The target is a glyoxalase/fosfomycin resistance/dioxygenase domain-containing protein from Bacteroidales.

Target sequence: MVYQSLSPNIGVKSVSETVKFYTDILGFQQMMSVPESGDLVWAMVGSGNITIMFQEEQNLKDEYPELNERGINSALTFYIKVKGMDILYEKIRNTNSLVKEWHKTFYGADEFAIMDNNGFILTITEDK

Starting minibinder sequence: QSAEDPERVAEELVADLRRIAAERGVSEDNPAVQRMIALRRENPATYARLGDGPLRKFIRIVAQ

Co-folded model of the target and the binder:
Amino acid sequence: MVYQSLSPNIGVKSVSETVKFYTDILGFQQMMSVPESGDLVWAMVGSGNITIMFQEEQNLKDEYPELNERGINSALTFYIKVKGMDILYEKIRNTNSLVKEWHKTFYGADEFAIMDNNGFILTITEDK
Amino acid sequence: QSAEDPERVAEELVADLRRIAAERGVSEDNPAVQRMIALRRENPATYARLGDGPLRKFIRIVAQ
Repeated sequence: MVYQSLSPNIGVKSVSETVKFYTDILGFQQMMSVPESGDLVWAMVGSGNITIMFQEEQNLKDEYPELNERGINSALTFYIKVKGMDILYEKIRNTNSLVKEWHKTFYGADEFAIMDNNGFILTITEDK
Repeated sequence: QSAEDPERVAEELVADLRRIAAERGVSEDNPAVQRMIALRRENPATYARLGDGPLRKFIRIVAQ
């Protein structure tokens, strides 16, 4: 057996506001949504080969009732390799979205971290 | 026809959408399905990279 793809589906309070953050701040492109406009129930954003999906939290809990007894904001963070890390950093460095400044790790990687509008942390890095 | 023919790719993507919608009892006359048909015809290379997973999620939400 071989796993072929992965796309996180994240429960959020506002799909529309989350898509706006990922498109306007992080440079993702909105690729699908339900409905097409207005109060979105679900959406998918993408950049290159990666995609992320967002679902309104009550709609998601209705789909998977097991989630009713669990926090939506579990300790999940994202580790994202990009090209143009410096361009993104200059865009966000003076905003409240930055939660960890650009630094070099003990193993020599450059990293910084941002927090999205829902409290999810994204660590950004780039290959040399 | 070659695998890079955008019109052929678009029609294969639309056929997949119609098949998946039918599996879930979603009419292709549904406005969300019609919009996704149009998007797949306009941007076949983009939607070809995504595979069926996101499409099945899309249809599941529409079917609610």

All structures here are computer models, and every effect on binding is predicted by scoring them rather than measured.

## A10G and A32D

The first candidate combines A10G in binder helix 1 with A32D in helix 2, and predicted affinity rises. Neither alanine has a steady contact with the target, nor does G10, but D32 makes a hydrogen bond to the backbone of target E36. That bond is a plausible source of the gain, although the two replacements are not tested separately. Both are kept, and this candidate becomes the parent for further changes.

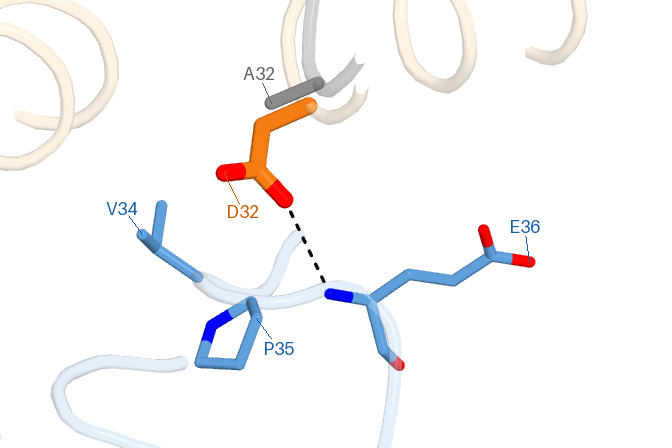
A32D near target V34, P35 and E36, with the old side chain gray, the new one orange and target residues blue. Each close-up shows one of several predicted models, with close polar atoms joined by dashes; a bond that most other predictions lack is treated as absent in the text.

## R49F and I61A

With R49F in a binder loop and I61A in helix 4, computed binding goes down sharply. R49 only grazes target G48 and N49, whereas I61 rests against target V34 and W42. Alanine would leave much of that hydrophobic patch uncovered, but the candidate has no reliable bound model in which to check this. The parent stays.

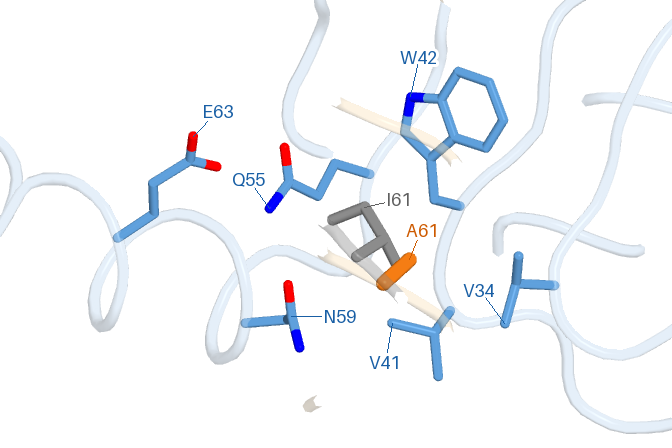
I61A beside target V34, V41 and W42.

## K57R

K57R, in helix 4, is predicted to bind more weakly. The parent's lysine lies along target W42 and M53, hydrogen-bonds to Q55 and forms a salt bridge with E63. Arginine keeps all of these and also reaches target N9, so lost contacts cannot explain the result. Its broad, flat tip may fit the site less comfortably than a compact amine. K57 is retained.

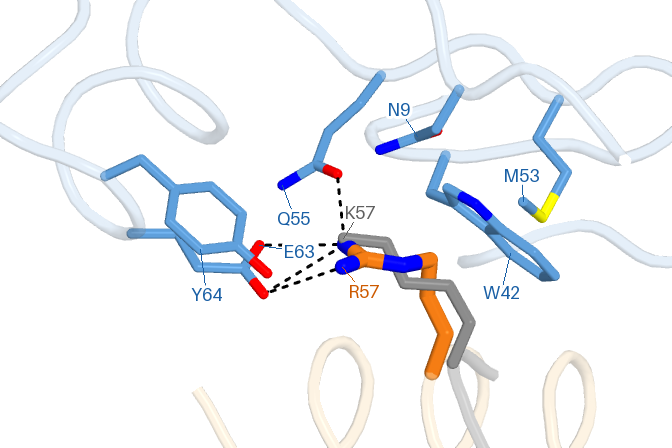
K57R among target N9, W42, M53, Q55 and E63.

## L55W

Predicted affinity falls with L55W in helix 4. Leucine just brushes target M32, while tryptophan packs against it. More contact is not automatically an advantage, and the bulky ring may be awkward to accommodate here. The parent keeps L55.

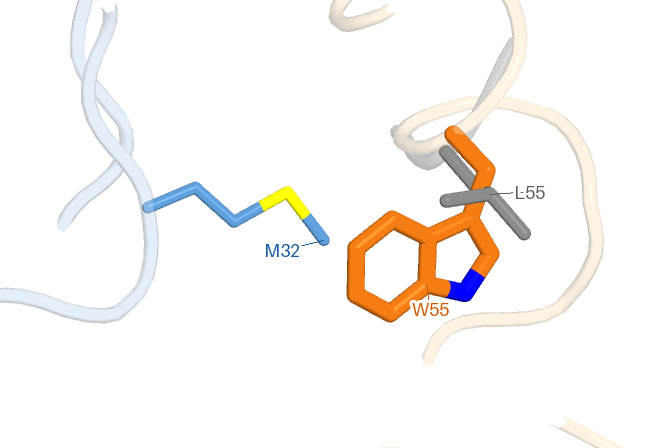
L55W next to target M32.

## D16R and K57R

Pairing D16R in helix 1 with K57R gives a candidate that is inferior by the score. Position 16 makes no lasting target contact with either charge. R57 preserves the lysine's partners, and binder R49 gains a hydrogen bond to the backbone of target G48. The contacts do not account for the decline, but it agrees with the result for K57R alone. Neither replacement is kept.

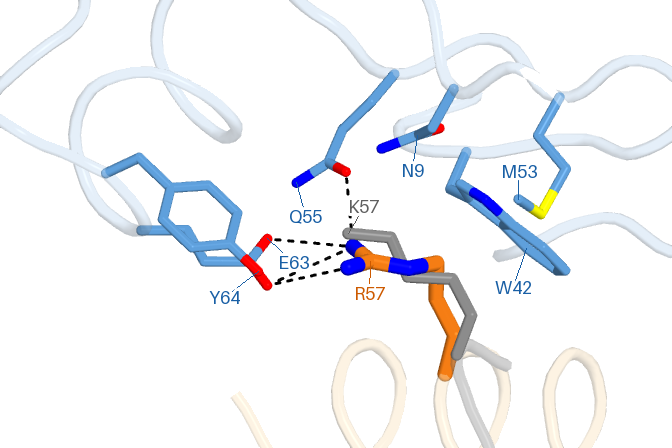
K57R with target W42, M53, Q55 and E63.

## P54V and I61L

When helix 4 receives P54V and I61L, computed binding goes down. V54 keeps proline's contacts with target M32 and M44 and adds W42, while L61 covers target V34 and W42 as isoleucine does. The cost may lie in finer geometry, since proline restrains the backbone and leucine branches at a different carbon from isoleucine. The parent is unchanged.

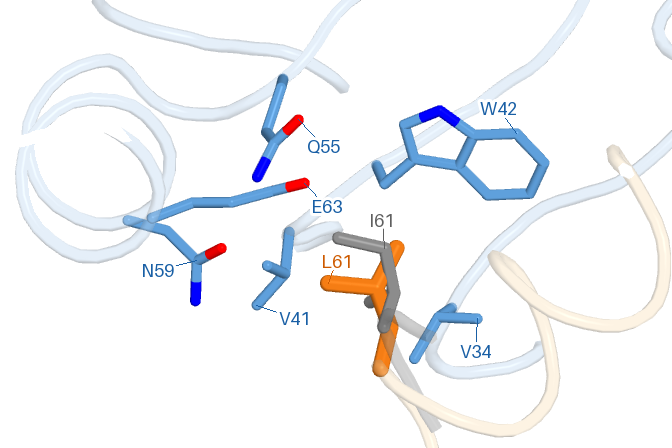
I61L facing target V34 and W42.

## L39P and K57Y

The candidate carrying L39P and K57Y is far inferior by the score and is dropped. It cannot be placed on the target with confidence. L39 makes only glancing contact with target M31, but proline could disrupt helix 2. Tyrosine at binder position 57 is bulkier than lysine and cannot form the salt bridge to target E63. Either change could be responsible.

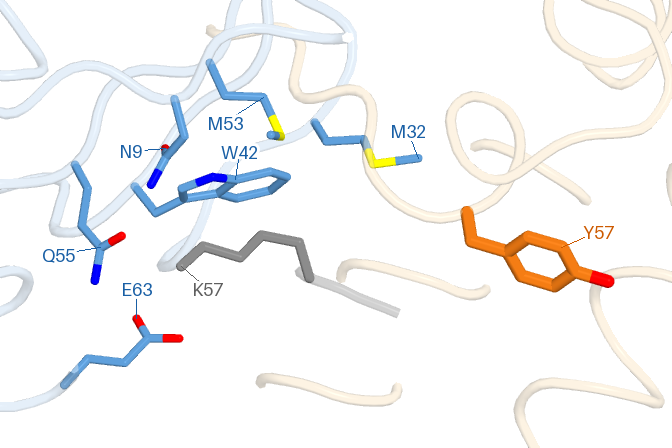
K57Y laid onto the parent's pose, near target W42, M53, Q55 and E63.

## L50M

The loop replacement L50M is predicted to bind more tightly. Leucine touches target M31 and M44, whereas methionine keeps only M44. Elsewhere, binder R35 now packs against target M32 and hydrogen-bonds to the backbone of S33. Binder D32 loses its bond to target E36, and binder V62 leaves target V34.

The flexible, unbranched methionine may let the binder settle differently, showing how one replacement can alter contacts well beyond its own. This candidate becomes the parent.

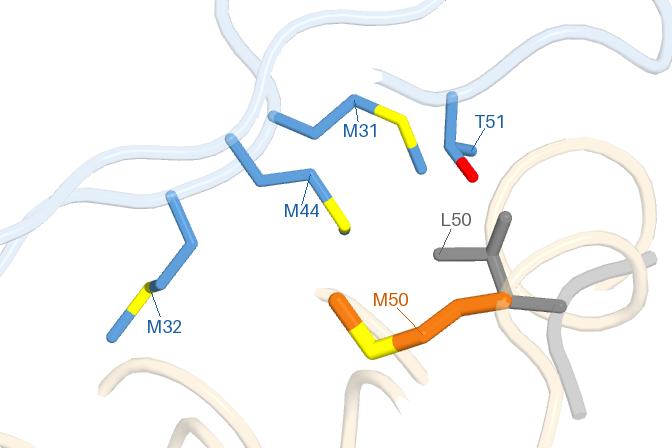
L50M near target M31, M32, M44 and T51.

## R49T and R60D

R49T in the loop and R60D in helix 4 together make predicted affinity fall. Position 49 still only skims target G48 and N49. At position 60, the salt bridge to target E63 disappears, and aspartate may be repelled by that glutamate. Binder R35 also loses its packing against target M32. New hydrophobic contacts from binder M50, I61 and V62 do not compensate, so the parent stands.

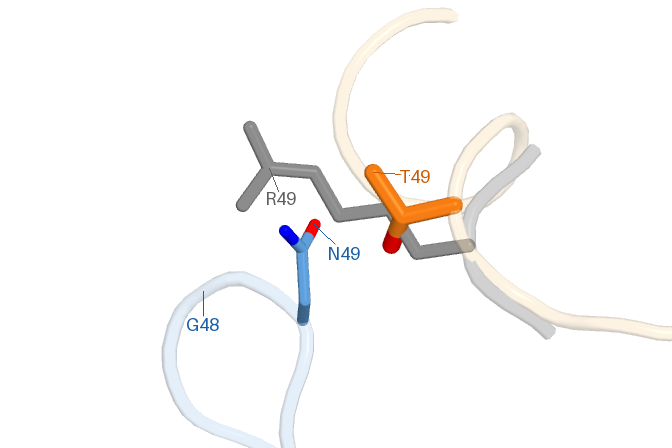
R49T beside target G48 and N49.

## L39N and R60E

Computed binding goes down steeply with L39N and R60E. Again an acidic residue gives up the salt bridge to target E63, and binder R35 stops packing against target M32. N39 hardly reaches the target, much like leucine, but a polar side chain with a weak preference for helices may unsettle helix 2. The two effects cannot be separated, and both replacements are discarded.

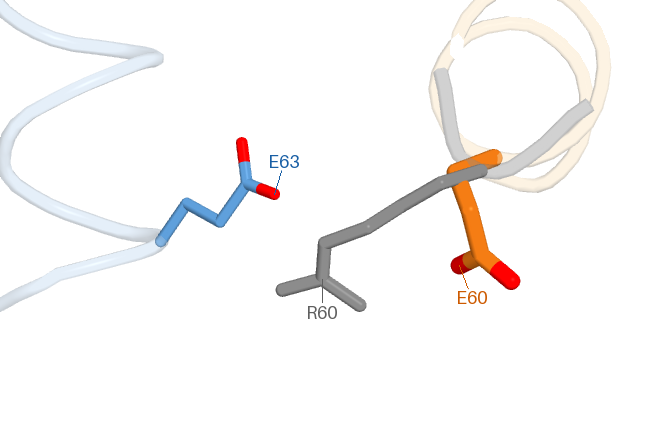
R60E opposite target E63.

## M50I and R60V

A candidate with M50I and R60V is predicted to bind more weakly. I50 touches target M31 and M32 as well as M44, but binder R35 loses the contacts with target M32 and S33 that arrived with methionine. V60, short and uncharged, scarcely reaches target E63. Either loss may outweigh the extra packing, and the parent is retained.

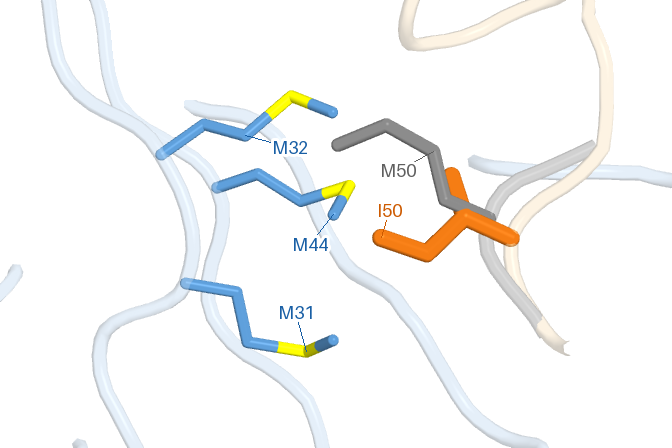
M50I against target M31, M32 and M44.

## R35I and I61Y

Predicted affinity falls a long way with R35I in helix 2 and I61Y in helix 4. In the parent, R35 engages target M32, the S33 backbone and the charge of E36, while I61 fits against target V34, W42 and Q55. Isoleucine cannot supply arginine's polar bonds, and tyrosine may crowd its site. These remain inferences because no dependable complex emerges. The candidate is set aside.

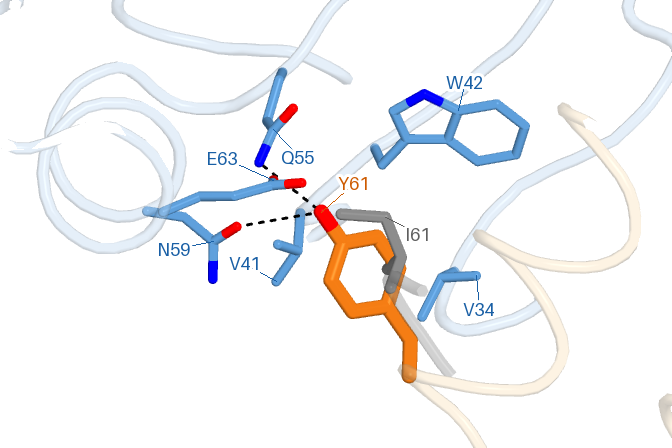
I61Y by target V34, W42 and Q55.

## M36R

On its own, M36R in helix 2 is predicted to bind much more weakly. Binder M36 lies against target M32, and with arginine there the model finds no convincing bound arrangement. The likely reason is the cost of burying a charge in a hydrophobic contact. M36 stays.

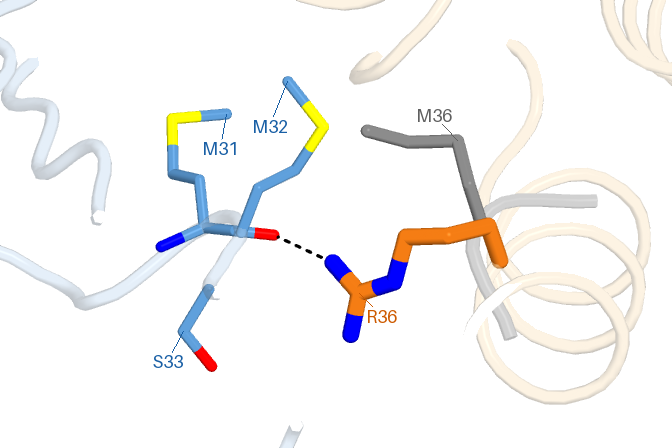
M36R near target M31, M32 and S33.

## R40M and T46Q

With R40M in helix 2 and T46Q in helix 3, computed binding goes up. Position 40 has no steady target partner before or after. T46 only grazes target Q29 and M31, whereas the longer glutamine hydrogen-bonds to Q29 and packs against M31. That extra reach could explain the gain, though an indirect contribution from M40 is possible. Both replacements enter the parent.

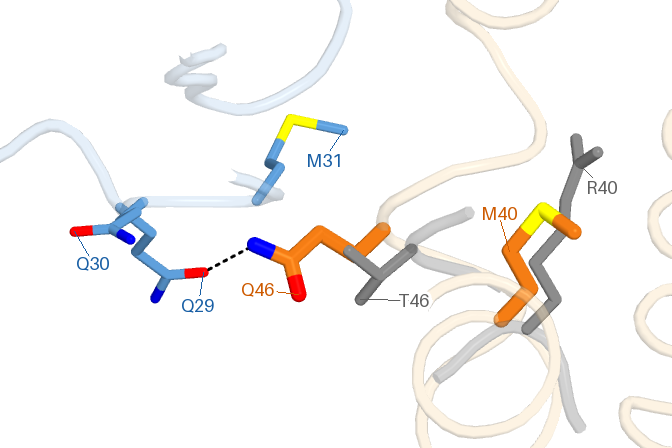
T46Q and R40M, with target Q29, Q30 and M31.

## G10A and Q46T

Restoring two starting residues through G10A and Q46T is inferior by the score. Position 10 remains out of contact. T46 touches target M31 but lacks the hydrogen bond to Q29, binder R35 loses its bond to target S33, and packing shifts around binder M50 and P54. This supports a role for Q46 without isolating it. G10 and Q46 remain.

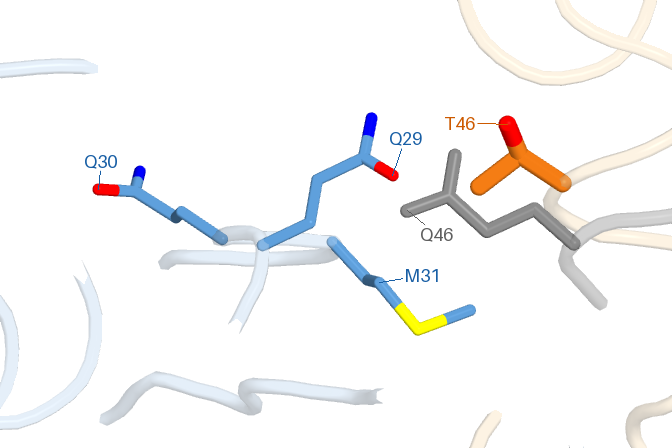
Q46T alongside target Q29, Q30 and M31.

## R60Y

R60Y leaves predicted affinity about level. Arginine both packs against target E63 and pairs with its charge, while tyrosine keeps only the packing. The salt bridge therefore seems dispensable if a large side chain maintains contact, which aspartate, glutamate and valine fail to do. With no clear gain, the parent keeps R60.

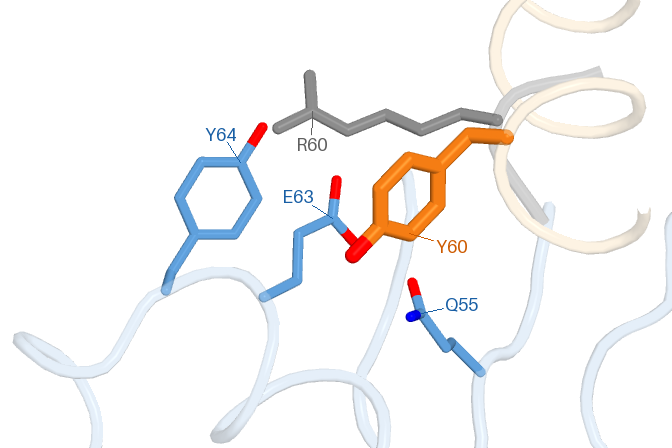
R60Y near target Q55, E63 and Y64.

## Q46I and P54V

The combination of Q46I and P54V is far inferior by the score. I46 still contacts target M31 but cannot hydrogen-bond to Q29. V54 keeps target M53 and trades S7 for M44. Both candidates containing P54V lose ground, which suggests that proline suits this part of helix 4, although each carries a second replacement. Neither change is adopted.

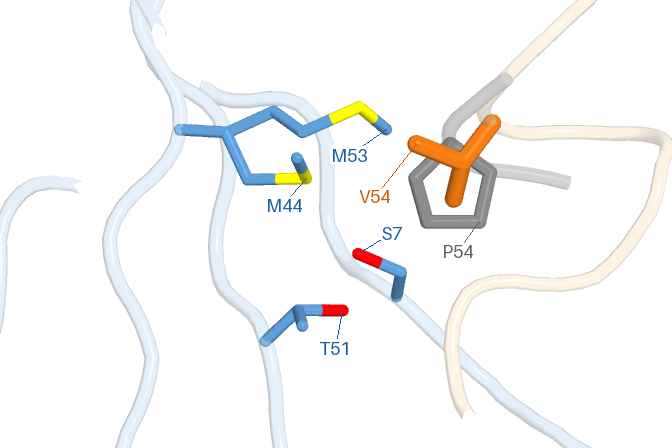
P54V among target S7, M44, T51 and M53.

## Y47T and Q64N

Predicted affinity falls with Y47T in helix 3 and Q64N at the binder's C-terminus. Y47 hydrogen-bonds to the backbone of target M31 and lies against M31 and M44, while binder Q64 hydrogen-bonds to target N59. Neither new residue holds a steady contact. Each preserves a polar group, hydroxyl or amide, but apparently on too short a side chain. The parent is kept.

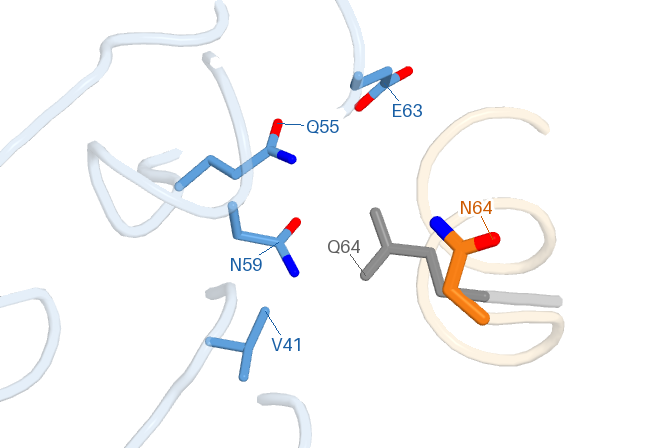
Q64N with target V41, Q55, N59 and E63.

## Q46F and R49Q

Computed binding is essentially unchanged by Q46F and R49Q. F46 packs against target Q29 and M31 without glutamine's hydrogen bond. Binder Q49 touches target G48 in place of arginine's hydrogen bond and packing with target N49. Packing may be making up for the lost polar bonds, but it brings no advantage, so the parent stays.

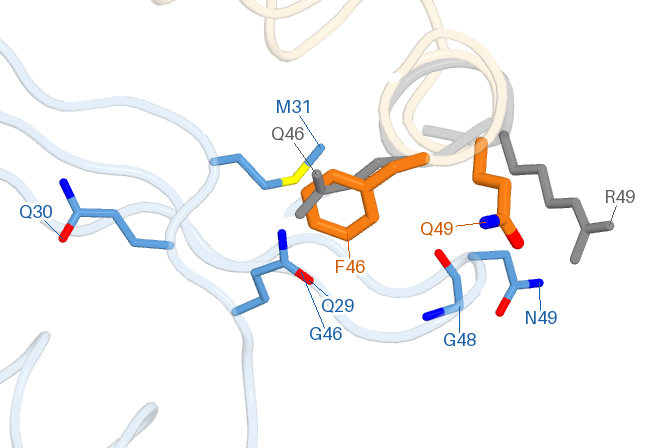
Q46F and R49Q near target Q29, M31, G48 and N49.

## The resulting design

The best design overall carries A10G, A32D, R40M, T46Q and L50M. It is predicted to bind much more tightly than the starting minibinder, and its interface is modelled with confidence.

Final sequence: QSAEDPERVGEELVADLRRIAAERGVSEDNPDVQRMIALMRENPAQYARMGDGPLRKFIRIVAQ

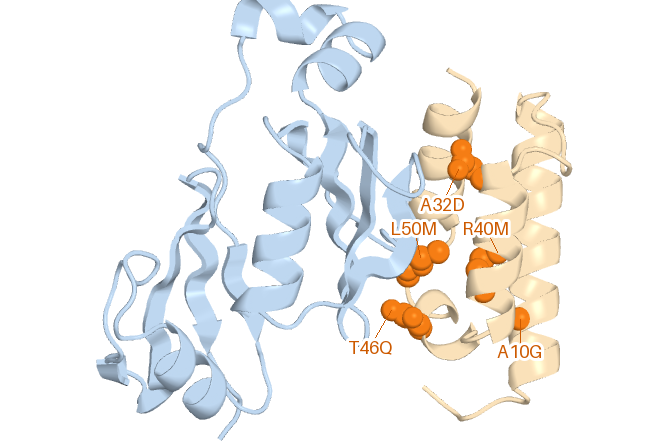
The whole final complex, with the target pale blue, the binder pale orange and side chains that differ from the start as orange spheres.

The predictions favor a binder that covers the target's hydrophobic surface at M31, M32, V34, W42 and M44. Binder M36, Y47, M50, F58 and I61 provide that cover, with flexible methionine preferred to leucine at position 50. Binder P54 adds packing against target S7 and M53.

Around this surface, they favor polar side chains long enough to reach their partners. Lysine at binder position 57 suits target Q55 and E63 and outperforms arginine. Binder R35 and Y47 bond to the target backbone, and binder Q64 reaches target N59. Position 46 does well with glutamine against target Q29 and M31, though phenylalanine is tolerated alongside R49Q. Position 60 accepts arginine or tyrosine against target E63.

The clearest replacements to avoid are M36R, K57R and L55W, each of which lowers predicted affinity alone. Paired changes also argue, less directly, against acidic or small residues at binder position 60, proline or asparagine at 39, shorter side chains at 47 and 64, and replacing R35, P54 or I61.